Fitting a minibinder to a charged strand and a hydrophobic patch

An exposed strand lined with charges is an awkward surface to bind, because its side chains and backbone already have good partners in water. On this target, a dinitrogenase iron-molybdenum cofactor biosynthesis protein, such a strand lay beside a hydrophobic patch formed with a helix and a loop. A 75-residue helical minibinder had to accommodate both kinds of chemistry. All structures and effects on binding were predicted by a model, and nothing was measured.

Target sequence: MGKRIVVPVLEDKGLDSKLSAHFGRSPYFAVVDIDESGEVIDVKVEPNRGEHFGGGRKARDIVLAYKPDSVIVLNIGPGAIAGLREAGVKVFRAKASSLRETVLSYWRGELEELDEACENPRHEGMHKL

Starting binder: MSPNERYAERHARKLARSGKKYSLEDLERRLINAYEYNYVTLGGETPEARRSFREFKRNIRRYILRSRRLRRRLR

Each trial applied one or more swaps to the template, the best design up to that point, and was judged against it.

Trial 1 made the swap Tyr37→Gln in the binder's second helix, and it was predicted to impair binding severely. The tyrosine had rested against the target's Leu15, Val40, Val103 and Leu104, whereas the variant could not be placed reliably. A smaller, polar glutamine probably could not cover this hydrophobic patch. The swap was dropped.

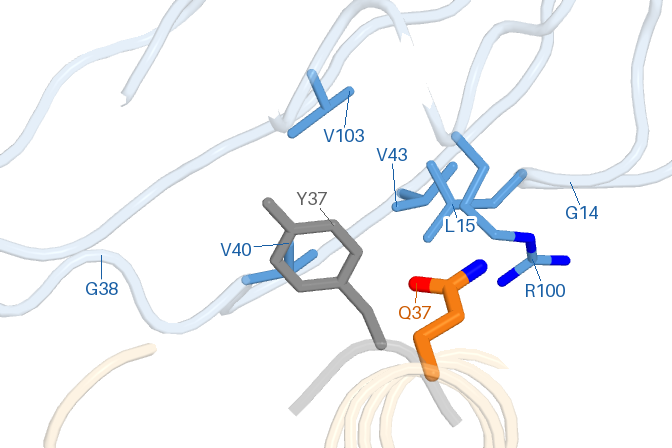
Tyr37→Gln near target Leu15, Val40 and Val103, with the old side chain gray, the new one orange and target residues blue. These views use one predicted model apiece and draw its polar contacts as dashes; the text goes by what most predictions agree on, which may be fewer bonds.

Trial 2 combined Asn38→Val and Thr41→Glu in the same helix, and the modelled interaction got far weaker. Binder Asn38 had hydrogen-bonded to the backbone of target Val40, and binder Thr41 to target Arg100. Valine's side chain cannot form such bonds, but with two swaps and no dependable pose, the cause stayed open. Neither was kept.

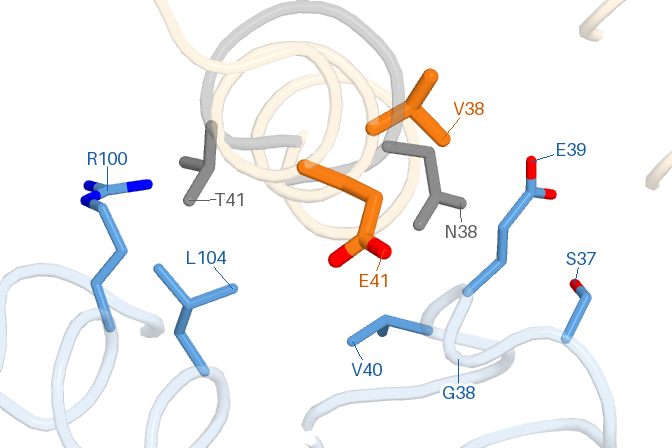
Asn38→Val and Thr41→Glu, overlaid on the earlier pose, near target Glu39, Val40 and Arg100.

In trial 3, Arg30→Lys in the second helix was predicted to improve binding. Like arginine, lysine lay against target Asp42 and formed a salt bridge with it. Binder Asn33 gained a hydrogen bond to the backbone of target Leu15, while other contacts lapsed, including the bond from binder Thr41 to target Arg100. The slimmer lysine may have let the helix settle differently. This variant became the template.

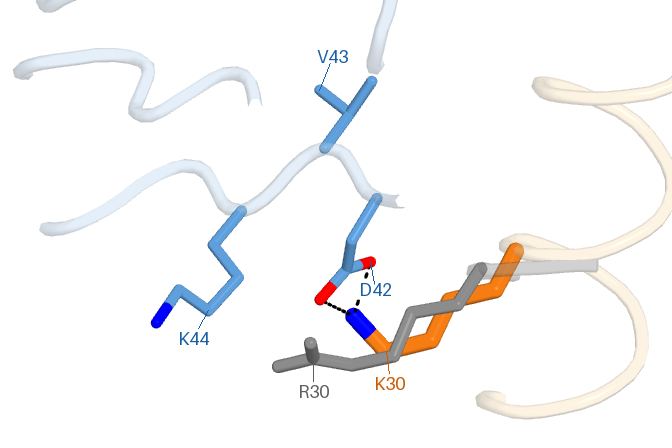
Arg30→Lys beside target Asp42, Val43 and Lys44.

Trial 4 paired Tyr39→Gln in the second helix with Gly43→Arg in the following loop, a combination expected to enhance affinity. Neither original residue had made steady contact, and both replacements only grazed target Glu39. Arginine's positive charge could suit that acid, though such light contacts left the gain largely unexplained. Both swaps were carried forward.

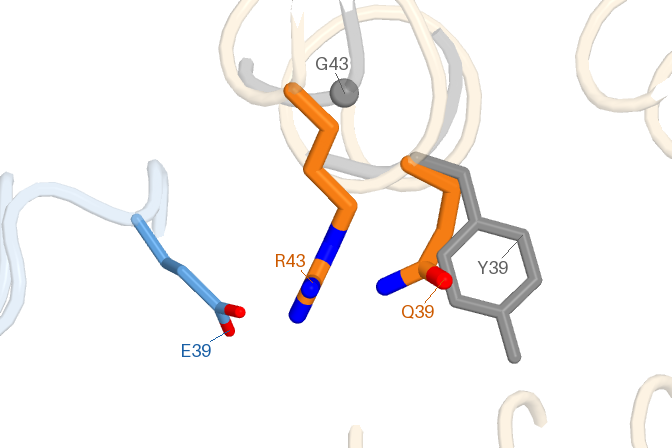
Tyr39→Gln and Gly43→Arg near target Glu39.

Ser18→Gln in the first helix, tested in trial 5, left predicted binding essentially unchanged. Serine had no lasting contact, and the longer glutamine merely brushed the target's Asp33, Ile41, Asp42 and Lys44. Extra reach alone apparently offered little, and the template stayed as it was.

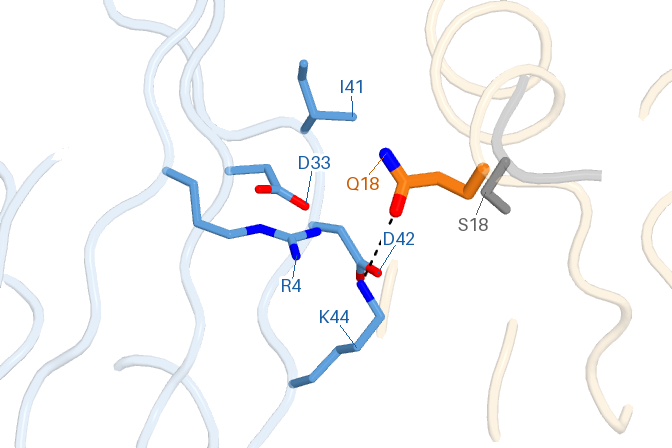
Ser18→Gln near target Asp33, Ile41, Asp42 and Lys44.

With Tyr37→Asp and Leu42→Ala, the binder in trial 6 was predicted to bind much more weakly, and its position became uncertain. Binder Tyr37 had covered the hydrophobic patch and, in this template, hydrogen-bonded to the backbone of target Leu104. Binder Leu42, in the loop, had leaned on target Glu39. Burying aspartate is costly, so the tyrosine swap was the likelier culprit, in keeping with trial 1. Both were discarded.

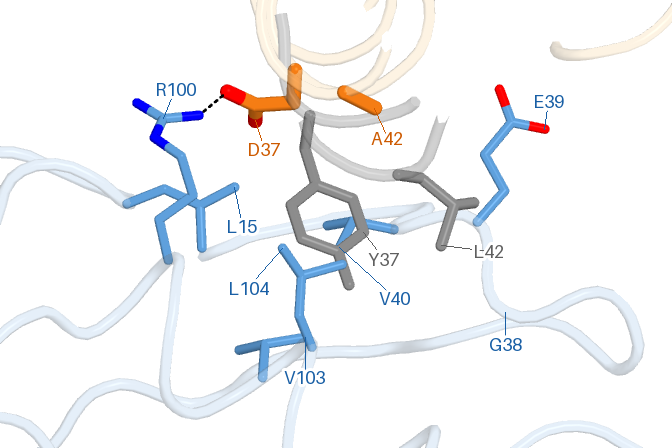
Tyr37→Asp and Leu42→Ala near target Leu15, Glu39, Val40 and Leu104.

Trial 7 introduced Glu36→Lys and Asn38→Asp in the second helix, which were predicted to diminish binding sharply. No reliable pose emerged. Binder Glu36 had formed a salt bridge with target Arg100, despite lying near the acidic target Asp16, and lysine would face a like charge in that arginine. Aspartate would lose asparagine's hydrogen-bond donor and bring negative charge beside target Glu39. Either could have mattered, and the template stood.

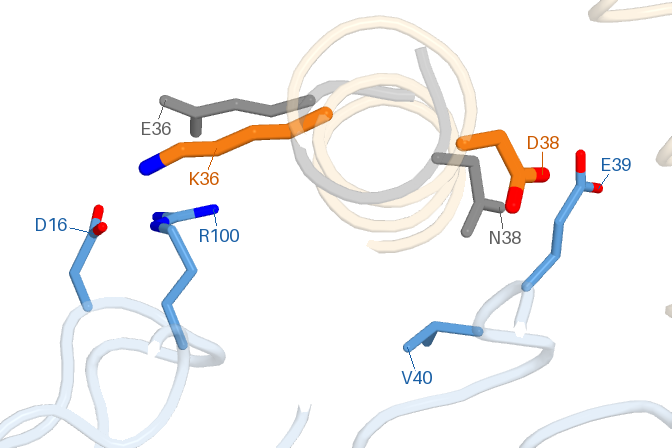
Glu36→Lys and Asn38→Asp, overlaid on the earlier pose, near target Asp16, Glu39, Val40 and Arg100.

In trial 8, Ser18→Gln came with Lys20→Glu in the loop after the first helix, and the modelled interaction got stronger. Binder Lys20 had sat near the similarly charged target Lys44. Glutamate turned that repulsion into a salt bridge, although it also lay near target Asp42. Binder Gln18 now hydrogen-bonded to target Asp33, and packing increased elsewhere. Since the glutamine alone had made little difference, the charge reversal probably drove the gain, perhaps with its help. Both swaps entered the template.

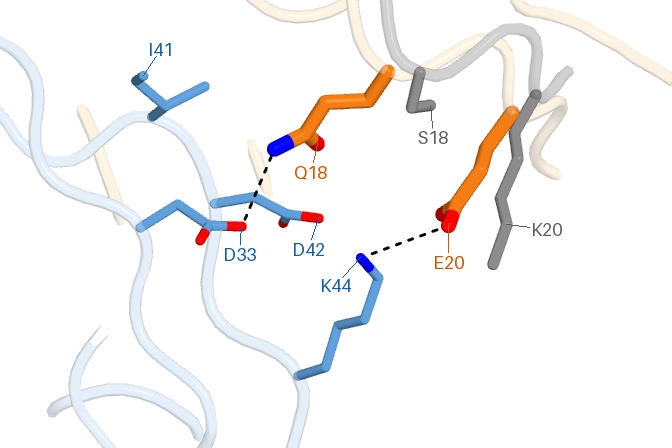
Ser18→Gln and Lys20→Glu near target Asp33, Asp42 and Lys44.

Asn33→Arg and Asn38→Ile, in trial 9, were expected to reduce affinity greatly. These second-helix asparagines had hydrogen-bonded to the backbone of target Leu15 and Val40, respectively, and the variant had no trustworthy placement. Arginine may have been too long, and isoleucine's side chain cannot hydrogen-bond. Their separate effects were unknown, and neither was adopted.

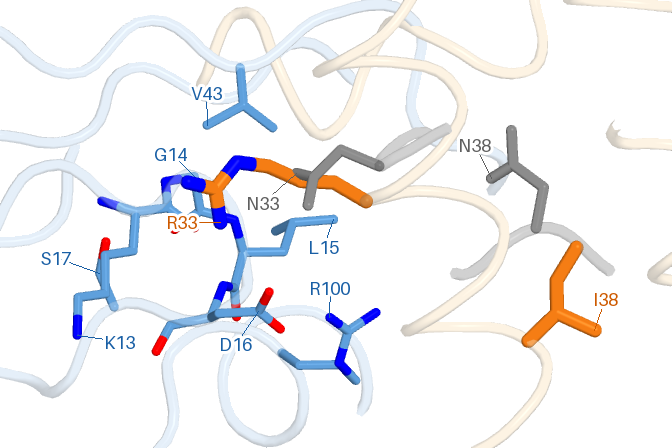
Asn33→Arg and Asn38→Ile, overlaid on the earlier pose, near target Leu15, Asp16 and Val43.

Trial 10 made two loop swaps, Glu20→Asn and Arg43→Glu, that were predicted to impair binding. The neutral asparagine gave up the salt bridge to target Lys44 and scarcely reached it. Binder Arg43 had formed a salt bridge with target Glu39 in this template, and glutamate put like charges together instead. Both changes plausibly contributed, and both were dropped.

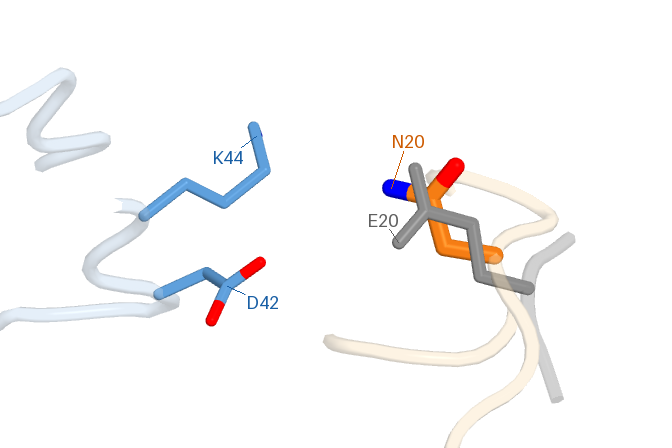
Glu20→Asn near target Asp42 and Lys44.

For Tyr22→Asp in trial 11, the modelled interaction got weaker. This loop tyrosine had only skimmed target Asp42, and aspartate made no steady contact. However, binder Lys30 lost a hydrogen bond to the backbone of target Val43, and binder Asn33 stopped packing against target Leu15. The ring may have supported neighbouring binder residues, and it was retained.

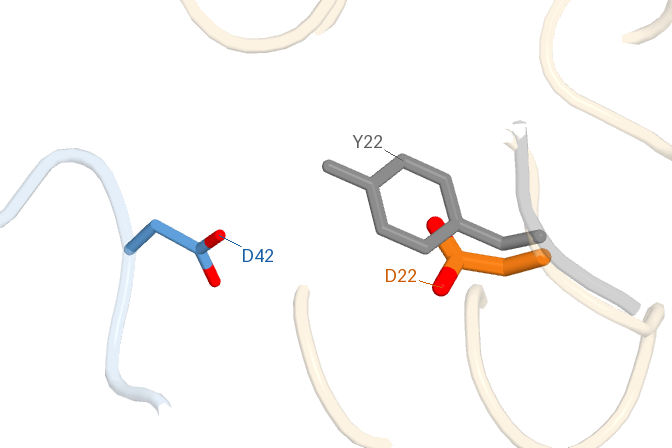
Tyr22→Asp near target Asp42.

Trial 12 restored two starting residues through Glu20→Lys and Lys30→Arg, and the variant was predicted to bind more weakly. Binder Lys20 could not keep the salt bridge to target Lys44, whereas binder Arg30 made the same contacts as lysine. The lost bridge was the visible change, but trial 3 suggested that arginine also carried a cost. The template was unchanged.

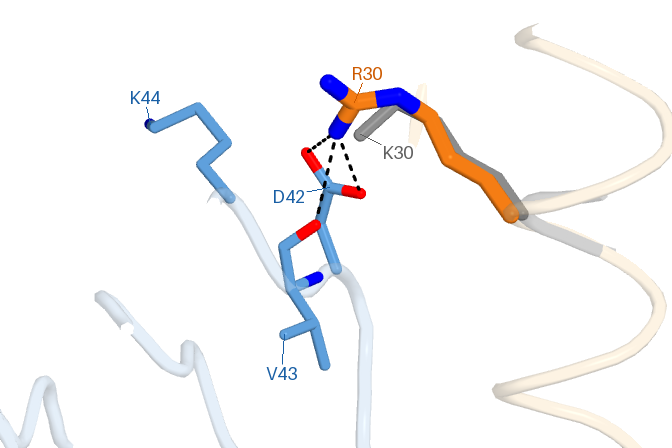
Lys30→Arg beside target Asp42, Val43 and Lys44.

In trial 13, His11→Leu in the first helix was expected to reduce affinity. Histidine had packed against target Ile41 and hydrogen-bonded to its backbone, while leucine just grazed target Val40. Binder Tyr7 gained a hydrogen bond to target Glu39, but binder Lys14 lost its salt bridge there. The strand edge seemed to need a polar partner, and histidine stayed.

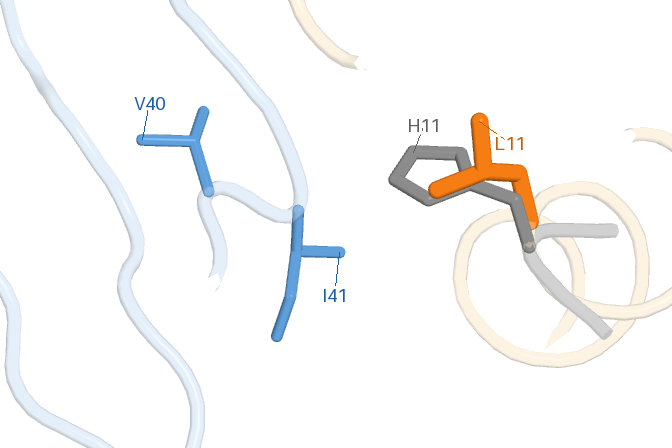
His11→Leu beside target Val40 and Ile41.

Trial 14 joined Tyr37→Leu with Leu42→Met and was predicted to diminish binding greatly. The new leucine still touched target Leu15 and Val40 but lost the target helix at Arg100, Val103 and Leu104, including the backbone hydrogen bond. Methionine met target Trp107 instead of Gly38 and Glu39. Although the swaps were not separated, hydrophobicity without tyrosine's reach and hydroxyl appeared insufficient. Neither was kept.

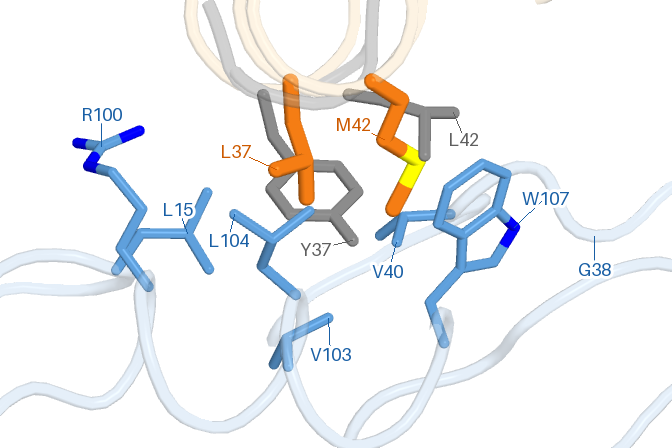
Tyr37→Leu and Leu42→Met near target Leu15, Val40, Leu104 and Trp107.

With Tyr22→Arg in trial 15, the modelled interaction got much weaker. Arginine, like tyrosine, hardly touched target Asp42, but the binder shifted, and its Glu20 lost the salt bridge to target Lys44. Both charges had now fared poorly here, suggesting that the ring helped shape the binder. The swap was rejected.

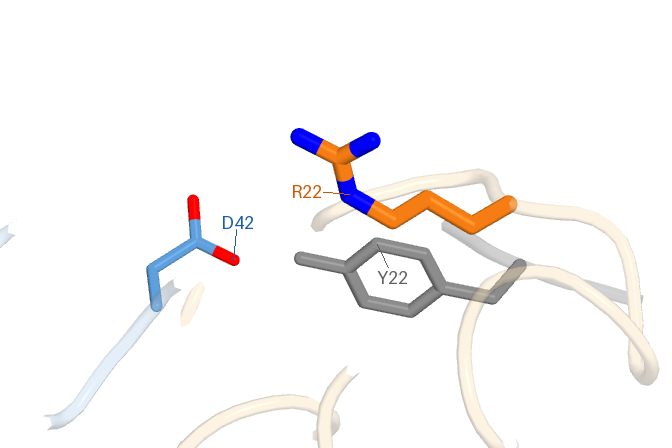
Tyr22→Arg near target Asp42.

Trial 16 tested Lys30→Glu, which was predicted to impair binding heavily. The hydrogen bond to the backbone of target Val43 survived, but the salt bridge to target Asp42 became a meeting of negative charges. Binder Asn33 also lost its hold on target Leu15. Repulsion was the likely cause, and lysine remained.

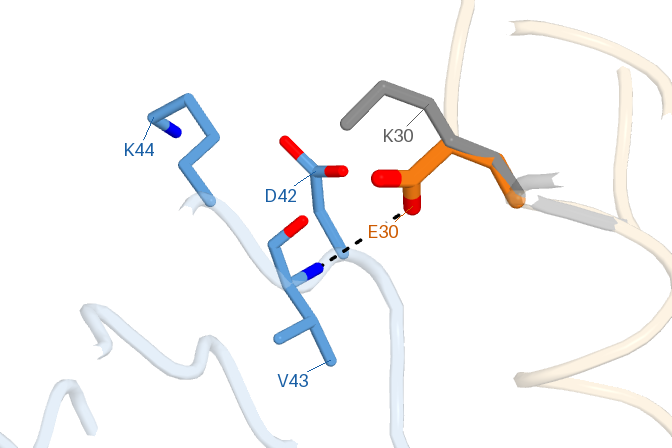
Lys30→Glu beside target Asp42, Val43 and Lys44.

The best design was the template from trial 8, carrying Ser18→Gln, Lys20→Glu, Arg30→Lys, Tyr39→Gln and Gly43→Arg. It had a confidently modelled interface and was predicted to bind far more tightly than the starting binder.

Final binder: MSPNERYAERHARKLARQGEKYSLEDLERKLINAYEYNQVTLRGETPEARRSFREFKRNIRRYILRSRRLRRRLR

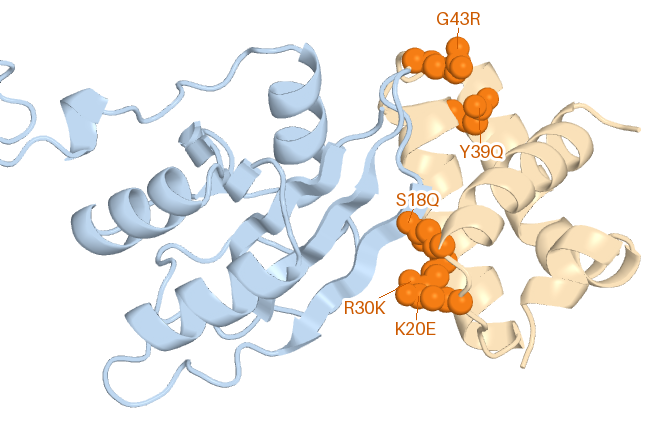
The final complex, with the target pale blue, the binder pale orange and side chains that differ from the start as orange spheres.

For this target, the predictions favor tyrosine at binder position 37, spanning the hydrophobic patch and reaching the backbone of target Leu104. Around it they favor hydrogen-bonding partners for exposed backbone: binder His11 for target Ile41 and, on evidence from paired swaps only, binder Asn33 and Asn38 for target Leu15 and Val40. Charges did best when complementary, with binder Lys30 facing target Asp42 and binder Glu20 facing target Lys44. Less certainly, binder Glu36 suited target Arg100, and binder Arg43 suited target Glu39. The predictions argue against smaller residues at binder position 37, nonpolar replacements for backbone partners, like charges across these salt bridges, and charged substitutes for binder Tyr22, which mattered despite making little contact.